User: How does this minibinder sit on its target, 5-hydroxyisourate hydrolase from Alphaproteobacteria?

Target: MSASTTGRITTHVLDTATGRPGAGMAVTLVRLSPGAREPIGRFVTSADGRCDGPLLQGAAMTSGVYELTFDVSGWRGDATGFYDEIPIRFRVSDAAAHHHVPLILSPYGYSTYRGS

Starting design: GAVRELLEEVRDDAELLYQAALEIVAVHPAEGLARGMRVMRRDYEFMKSYNERVAARLEMTEEERREFERLMRELERAMEDGLAVIREAARARQ

Here is the predicted structure of the unmutated complex.
């Protein structure tokens, strides 16, 4: 069976300091190769902390290493918080699979995982 | 379509909420765990309300509505499980 057009990359931001989604956060996605960073796009999270639609999908999904960067300091509106940017680098091995990569943000820690 | 996306998002929310409990336990000392439980409830209430508002704008088959309701129950269970994790961590640190 082939599922070549169903792959996508999505994200979701939750702010544990307030118990609210991280709405309005700038997120960038790049694909990495030796000596190169290919920009894919810049996005902003909506009211629910997700982006409107996948960050990458369909034929554009290829296997490789990707990096999401979350602009925490820009989102917070000042430079006094602990985190400035949070990069999350991950591998896409199956380009047909959904890769959901959320950010759970706390003032002095964060976590991410591959959503199911 | 839009219904399938909603159902996926509710499932993702349940997973996110449980993972948030693990994050709270990992980064907060015992003093912060009571606040962490309030955060868990606030997150859940936002997710519930948002998902219900989106669902209200969609036409769903009877089968799709049953699945939505099942996933919303899983979301609530994720909140309860997350609270239990935080509570156990608070007790263990005593």
């Amino acid at each position: 069976m082939s599922a070549s057009t169903t792959g996508r990359i999505t994200t979701h931001v939750l702010d544990t300091a307030t118990g609210r989604p991280g709405a309005g956060m700038a997120v960038t996605l790049v694909r990495l190769s030796p000596g190169a960073r290919e920009p894919i796009g810049r996005f902003v999270t909506s009211a629910d902390g997700r982006c409107d639609g996948p960050l990458l999908q369909g034929a554009a999904m290829t296997s490789g290493v990707y990096e999401l960067t979350f602009d925490v300091s820009g989102w917070r509106g000042d430079a006094t918080g602990f985190y400035d940017e949070i990069p999350i680098r991950f591998r896409v091995s199956d380009a047909a699979a959904h890769h959901h990569v959320p950010l759970i943000l706390s003032p002095y820690g964060y976590s991410t995982y591959r959503g199911s | 379509g839009a219904v399938r996306e909603l159902l996926e998002e509710v499932r993702d929310d349940a997973e996110l909420l449980y993972q948030a409990a693990l994050e709270i336990v990992a980064v907060h000392p015992a003093e912060g765990l009571a606040r962490g439980m309030r955060v868990m409830r606030r997150d859940y209430e936002f997710m519930k309300s948002y998902n219900e508002r989106v669902a209200a704008r969609l036409e769903m088959t009877e089968e799709e509505r049953r699945e939505f309701e099942r996933l919303m129950r899983e979301l609530e269970r994720a909140m309860e499980d997350g609270l239990a994790v935080i509570r156990e961590a608070a007790r263990a640190r005593q």

Model: Two helices make contact. Helix 1 sets acidic side chains against target R8 and R50, and a leucine against target L14 and I104. Helix 2 follows target T16 through P21 and reaches target D48. All structures and binding effects here are computed predictions, not measurements.

User: Call the best design so far the parent. What does D12→P/E23→D do to it?

Model: On helix 1, D12 touches target H100, while E23 lies against target I104 and Y110 and hydrogen-bonds to S106, S111 and the Y110 backbone. The variant is predicted to bind far worse, with no reliable placement. Proline may disrupt the helix and aspartate may fall short, but their effects cannot be separated.

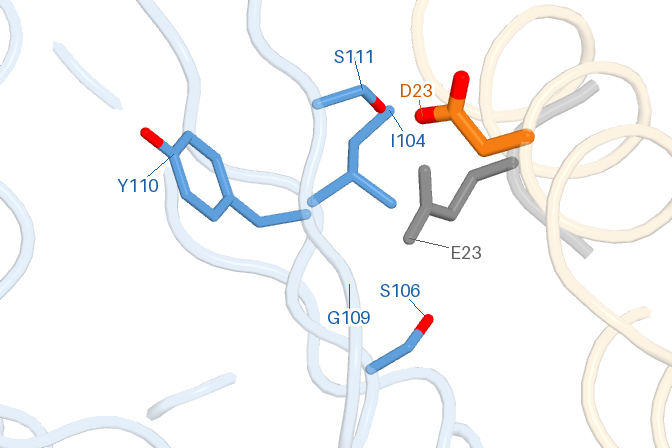
E23→D overlaid on the parent's pose, with the old side chain gray, the new orange, and target residues, including S106 and S111, blue. Each close-up shows one of several predicted models, with close polar atoms joined by dashes; a bond that most other predictions lack is treated as absent in the text.

User: What about Y50→R?

Model: Y50, on helix 2, rests against target D48. The substitution is predicted to boost binding, and this variant becomes the parent. Arginine keeps the contact and adds a salt bridge to D48, which probably outweighs repulsion from the target's own R50.

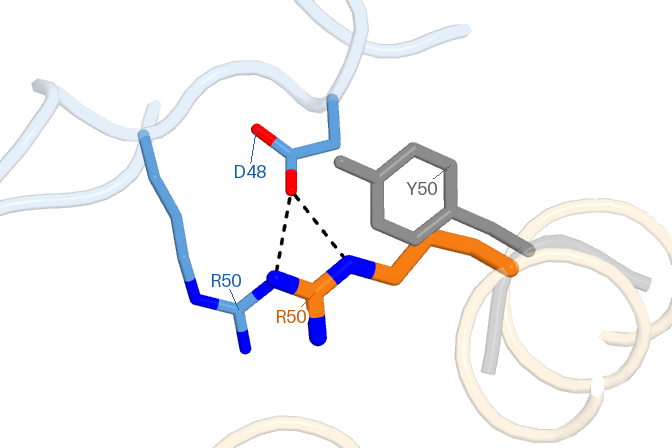
Binder Y50→R beside target D48 and R50.

User: And R35→M?

Model: R35, on helix 2, hydrogen-bonds to the backbone of target A17. This is a much poorer predicted binder. Methionine finds no lasting contact and cannot donate that hydrogen bond, which may anchor this part of the helix.

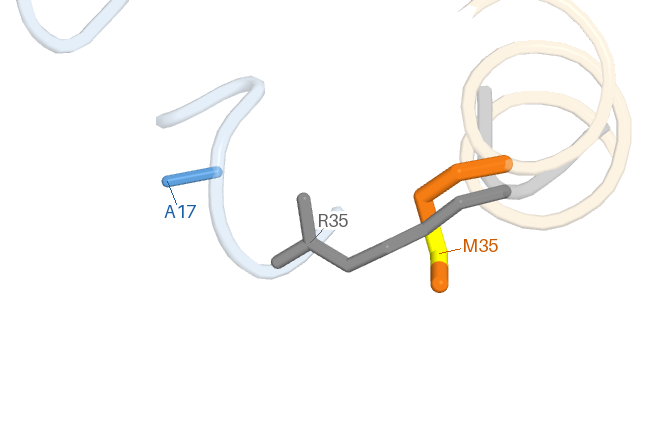
R35→M near target A17.

User: How does L16→Q fare?

Model: L16, on helix 1, nestles among target H12, L14, I104 and Y113, its backbone hydrogen-bonding to Y113. Glutamine is predicted to diminish binding sharply. No dependable pose emerges, plausibly because a polar amide suits this largely hydrophobic patch poorly.

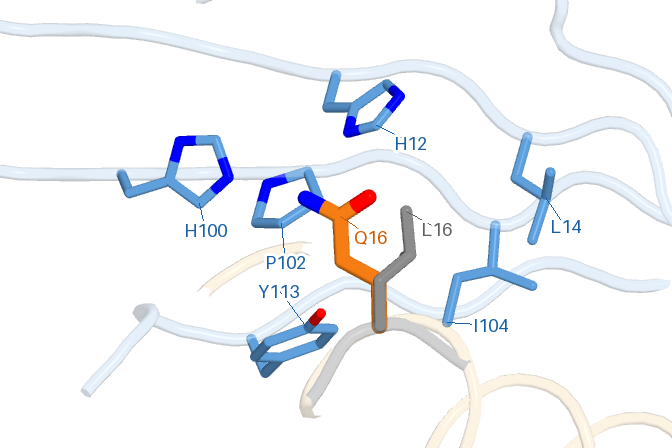
L16→Q overlaid on the parent's pose, by target H12, L14, I104 and Y113.

User: What happens with D13→A?

Model: D13, on helix 1, forms a salt bridge with target R50. Alanine is predicted to be very harmful, leaving the binder's position uncertain. That charge pair therefore seems central to the interface.

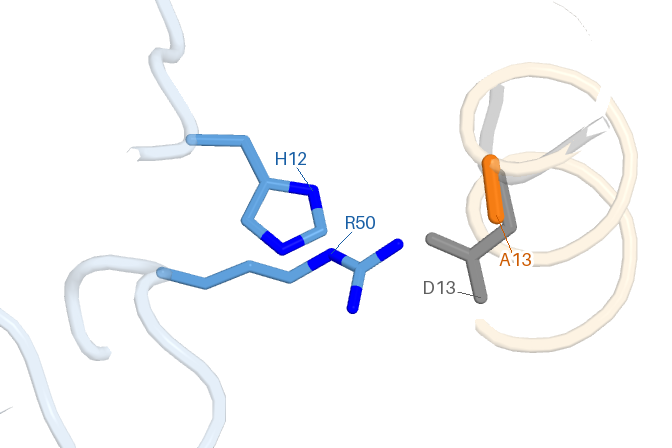
D13→A overlaid on the parent's pose, near target H12 and R50.

User: And E23→K/R50→G?

Model: E23 hydrogen-bonds to target S106 and S111, and binder R50 pairs with target D48. The variant is predicted to bind far worse and has no convincing pose. Lysine reverses a charge, while glycine removes a salt bridge and may loosen the helix; either could be responsible.

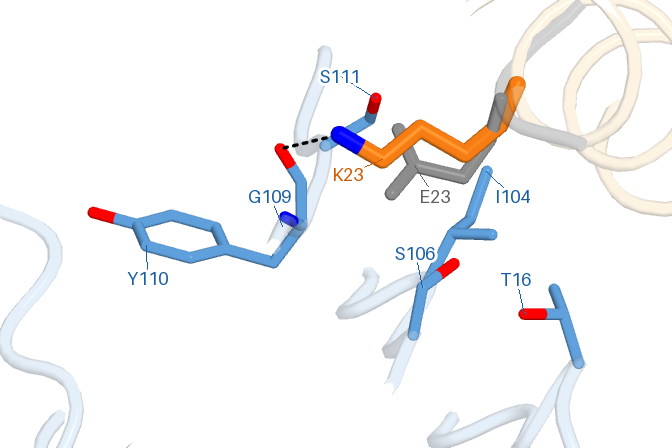
E23→K near target S106, Y110 and S111.

User: What does D12→E do?

Model: D12 touches only target H100. Glutamate gives a better predicted binder, which becomes the parent. It keeps that contact and gains a salt bridge to target R50, probably because the extra methylene brings its charge within reach.

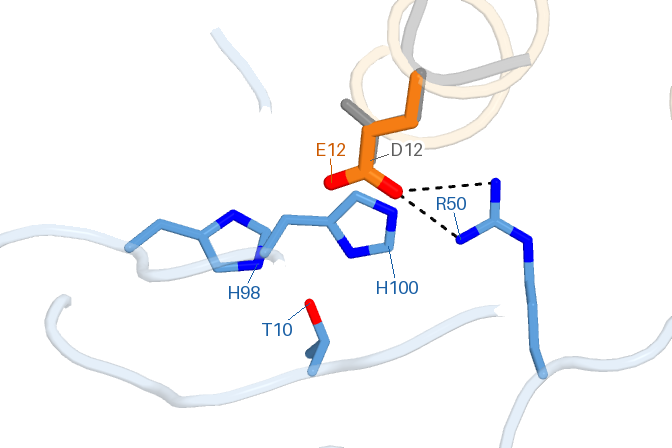
D12→E with target R50 and H100.

User: How about A20→L/E23→D?

Model: A20, on helix 1, grazes target L14 and I104, and E23 has its three hydrogen-bond partners. Together the substitutions are predicted to diminish binding greatly. Leucine meets target L14, but aspartate keeps only S111 of those partners, and some packing on target T16 and Y113 disappears. Crowding by leucine, aspartate's shorter reach, or both may explain it.

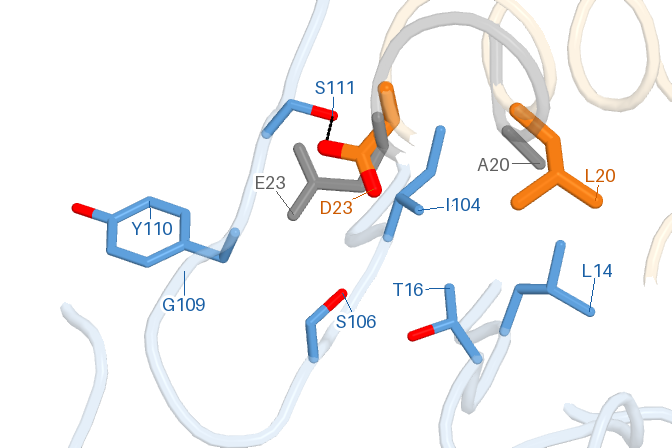
A20→L/E23→D among target L14, I104, S106 and S111.

User: And E23→R/R42→K?

Model: E23 engages target S106, Y110 and S111; R42, on helix 2, hydrogen-bonds to the target T18 backbone and touches G19. This variant is predicted to bind much worse. R23 still bonds to Y110 and S111 but loses S106, K42 only brushes G19, and binder R35 releases target A17. Losses on either helix could account for it.

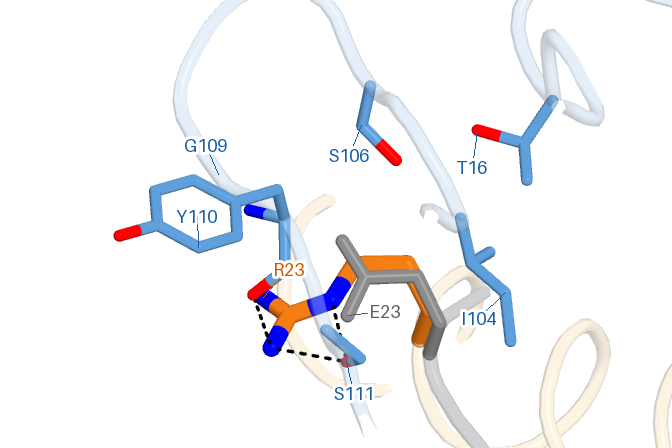
E23→R beside target S106, G109, Y110 and S111.

User: What about E9→D/Q19→I?

Model: On helix 1, E9 touches target R50 and hydrogen-bonds to it through its own backbone, while Q19 leans on target Y113. The pair is predicted to be harmless but no help, so the parent stays. D9 adds a salt bridge to target R50 and I19 also reaches target I104. Hydrogen bonds elsewhere come and go, perhaps cancelling any gain.

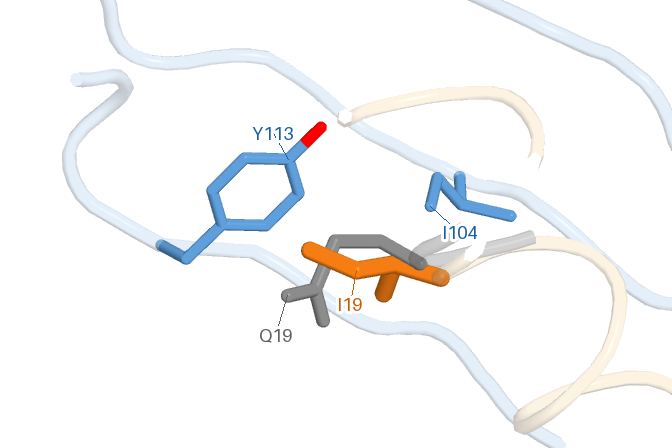
Q19→I with target I104 and Y113.

User: And E9→F?

Model: E9 lies against target R50. Phenylalanine makes a far poorer predicted binder, without a trustworthy pose. A bulky, uncharged ring may fit badly where acidic side chains surround that arginine.

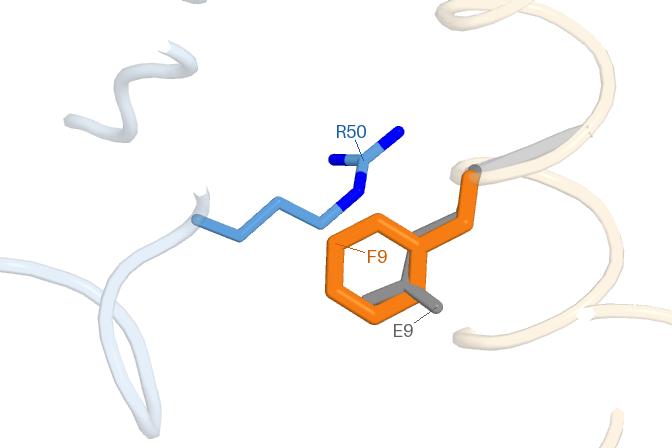
E9→F overlaid on the parent's pose, beside target R50.

User: What comes of D13→W/L16→V?

Model: D13 pairs with target R50, and L16 covers the patch around target L14 and I104. The combination is predicted to be very harmful, and the docking becomes uncertain. Tryptophan cannot keep the salt bridge, and valine is shorter and less comfortable in helices, so both are suspects.

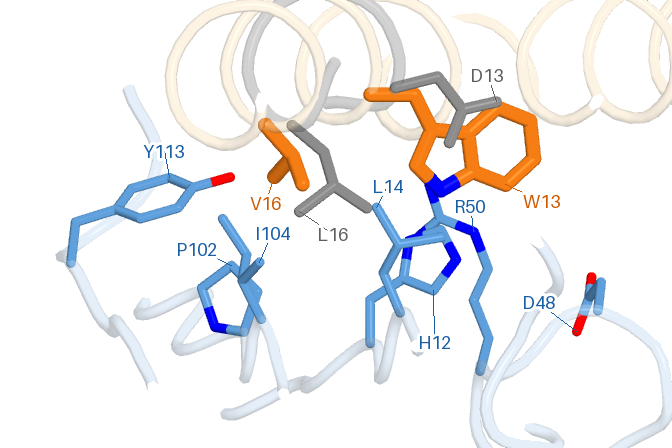
D13→W/L16→V overlaid on the parent's pose, near target L14, R50 and I104.

User: How does Q19→N do?

Model: Q19 contacts target Y113. Predicted binding is about the same, and the parent stays. Asparagine still reaches that ring, suggesting that glutamine's extra length is dispensable.

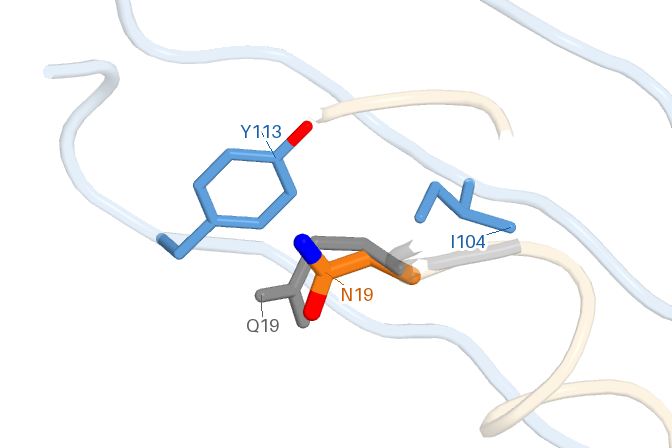
Q19→N near target I104 and Y113.

User: And Q19→H, at that same contact with target Y113?

Model: It is predicted to be harmless, with no real gain, so the parent is kept. Histidine also rests on Y113, a contact that apparently accepts varied side chains.

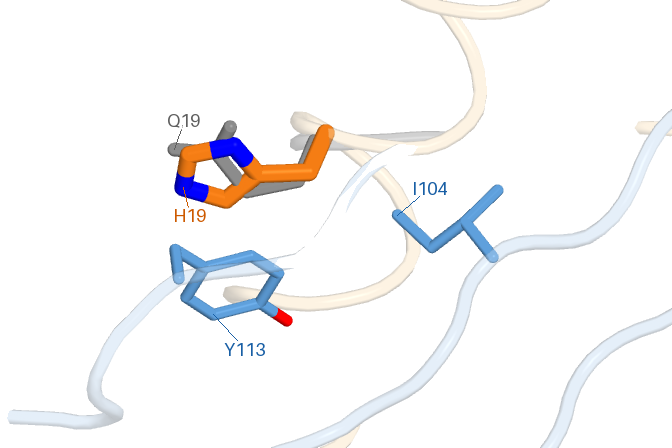
Q19→H near target I104 and Y113.

User: What about L16→M/D43→Q?

Model: L16 contacts target H12, L14, I104 and Y113; D43, on helix 2, touches target L14 and G19. The variant is predicted to bind better and becomes the parent. Methionine loses Y113 but keeps the other three, while Q43 retains its contacts and adds a backbone-to-backbone hydrogen bond with G19. Flexible hydrophobic packing or removing a charge beside L14 may help, though neither substitution is assessed alone.

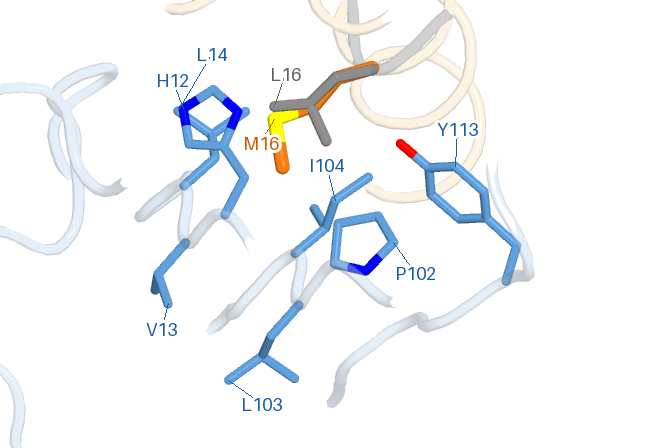
L16→M among target H12, L14, I104 and Y113.

User: And V39→W/R50→N?

Model: On helix 2, V39 touches target T16 and G19, and binder R50 pairs with target D48. This variant is predicted to bind worse. Tryptophan spreads across target T16 through G19, but asparagine hardly reaches D48. The lost salt bridge may outweigh the wider contact, or tryptophan may itself be unfavorable.

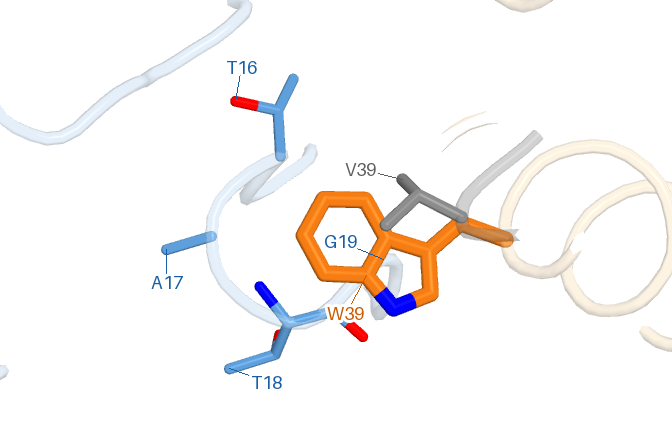
V39→W against target T16, A17, T18 and G19.

User: Which design is best overall?

Model: The one carrying D12→E/L16→M/D43→Q/Y50→R is predicted to bind far better than the start, with a confidently modelled interface: GAVRELLEEVREDAEMLYQAALEIVAVHPAEGLARGMRVMRRQYEFMKSRNERVAARLEMTEEERREFERLMRELERAMEDGLAVIREAARARQ

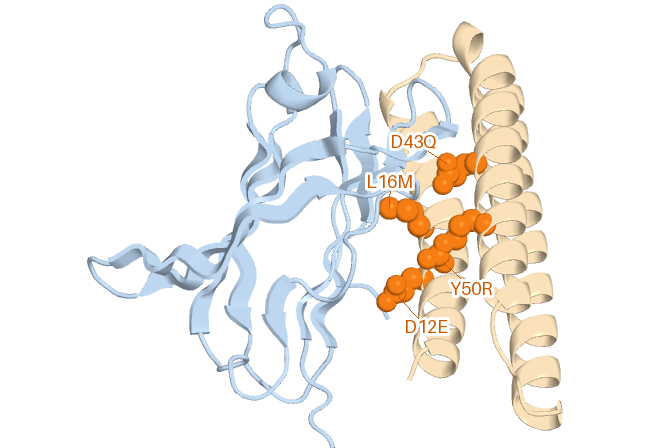
The final complex, with the target pale blue, the binder pale orange and side chains changed from the start as orange spheres.

User: What does this target want from a binder?

Model: On helix 1, the predictions favor acidic residues at 9, 12 and 13 around target R50, with glutamate preferred over aspartate at 12. They favor leucine or methionine at 16 against target L14 and I104. Glutamate at 23 suits target S106, Y110 and S111, although every variant replacing it also carries another substitution. Position 19 is tolerant.

On helix 2, they favor arginine at 35 for the target A17 backbone and at 50 for target D48, with binder V39, R42 and Q43 lining the stretch from target T16 to G19. They argue against removing these anchoring arginines or the acid at 13, and against glutamine at 16 or phenylalanine at 9. Proline or glycine within the helices also looks risky, though that rests on paired substitutions.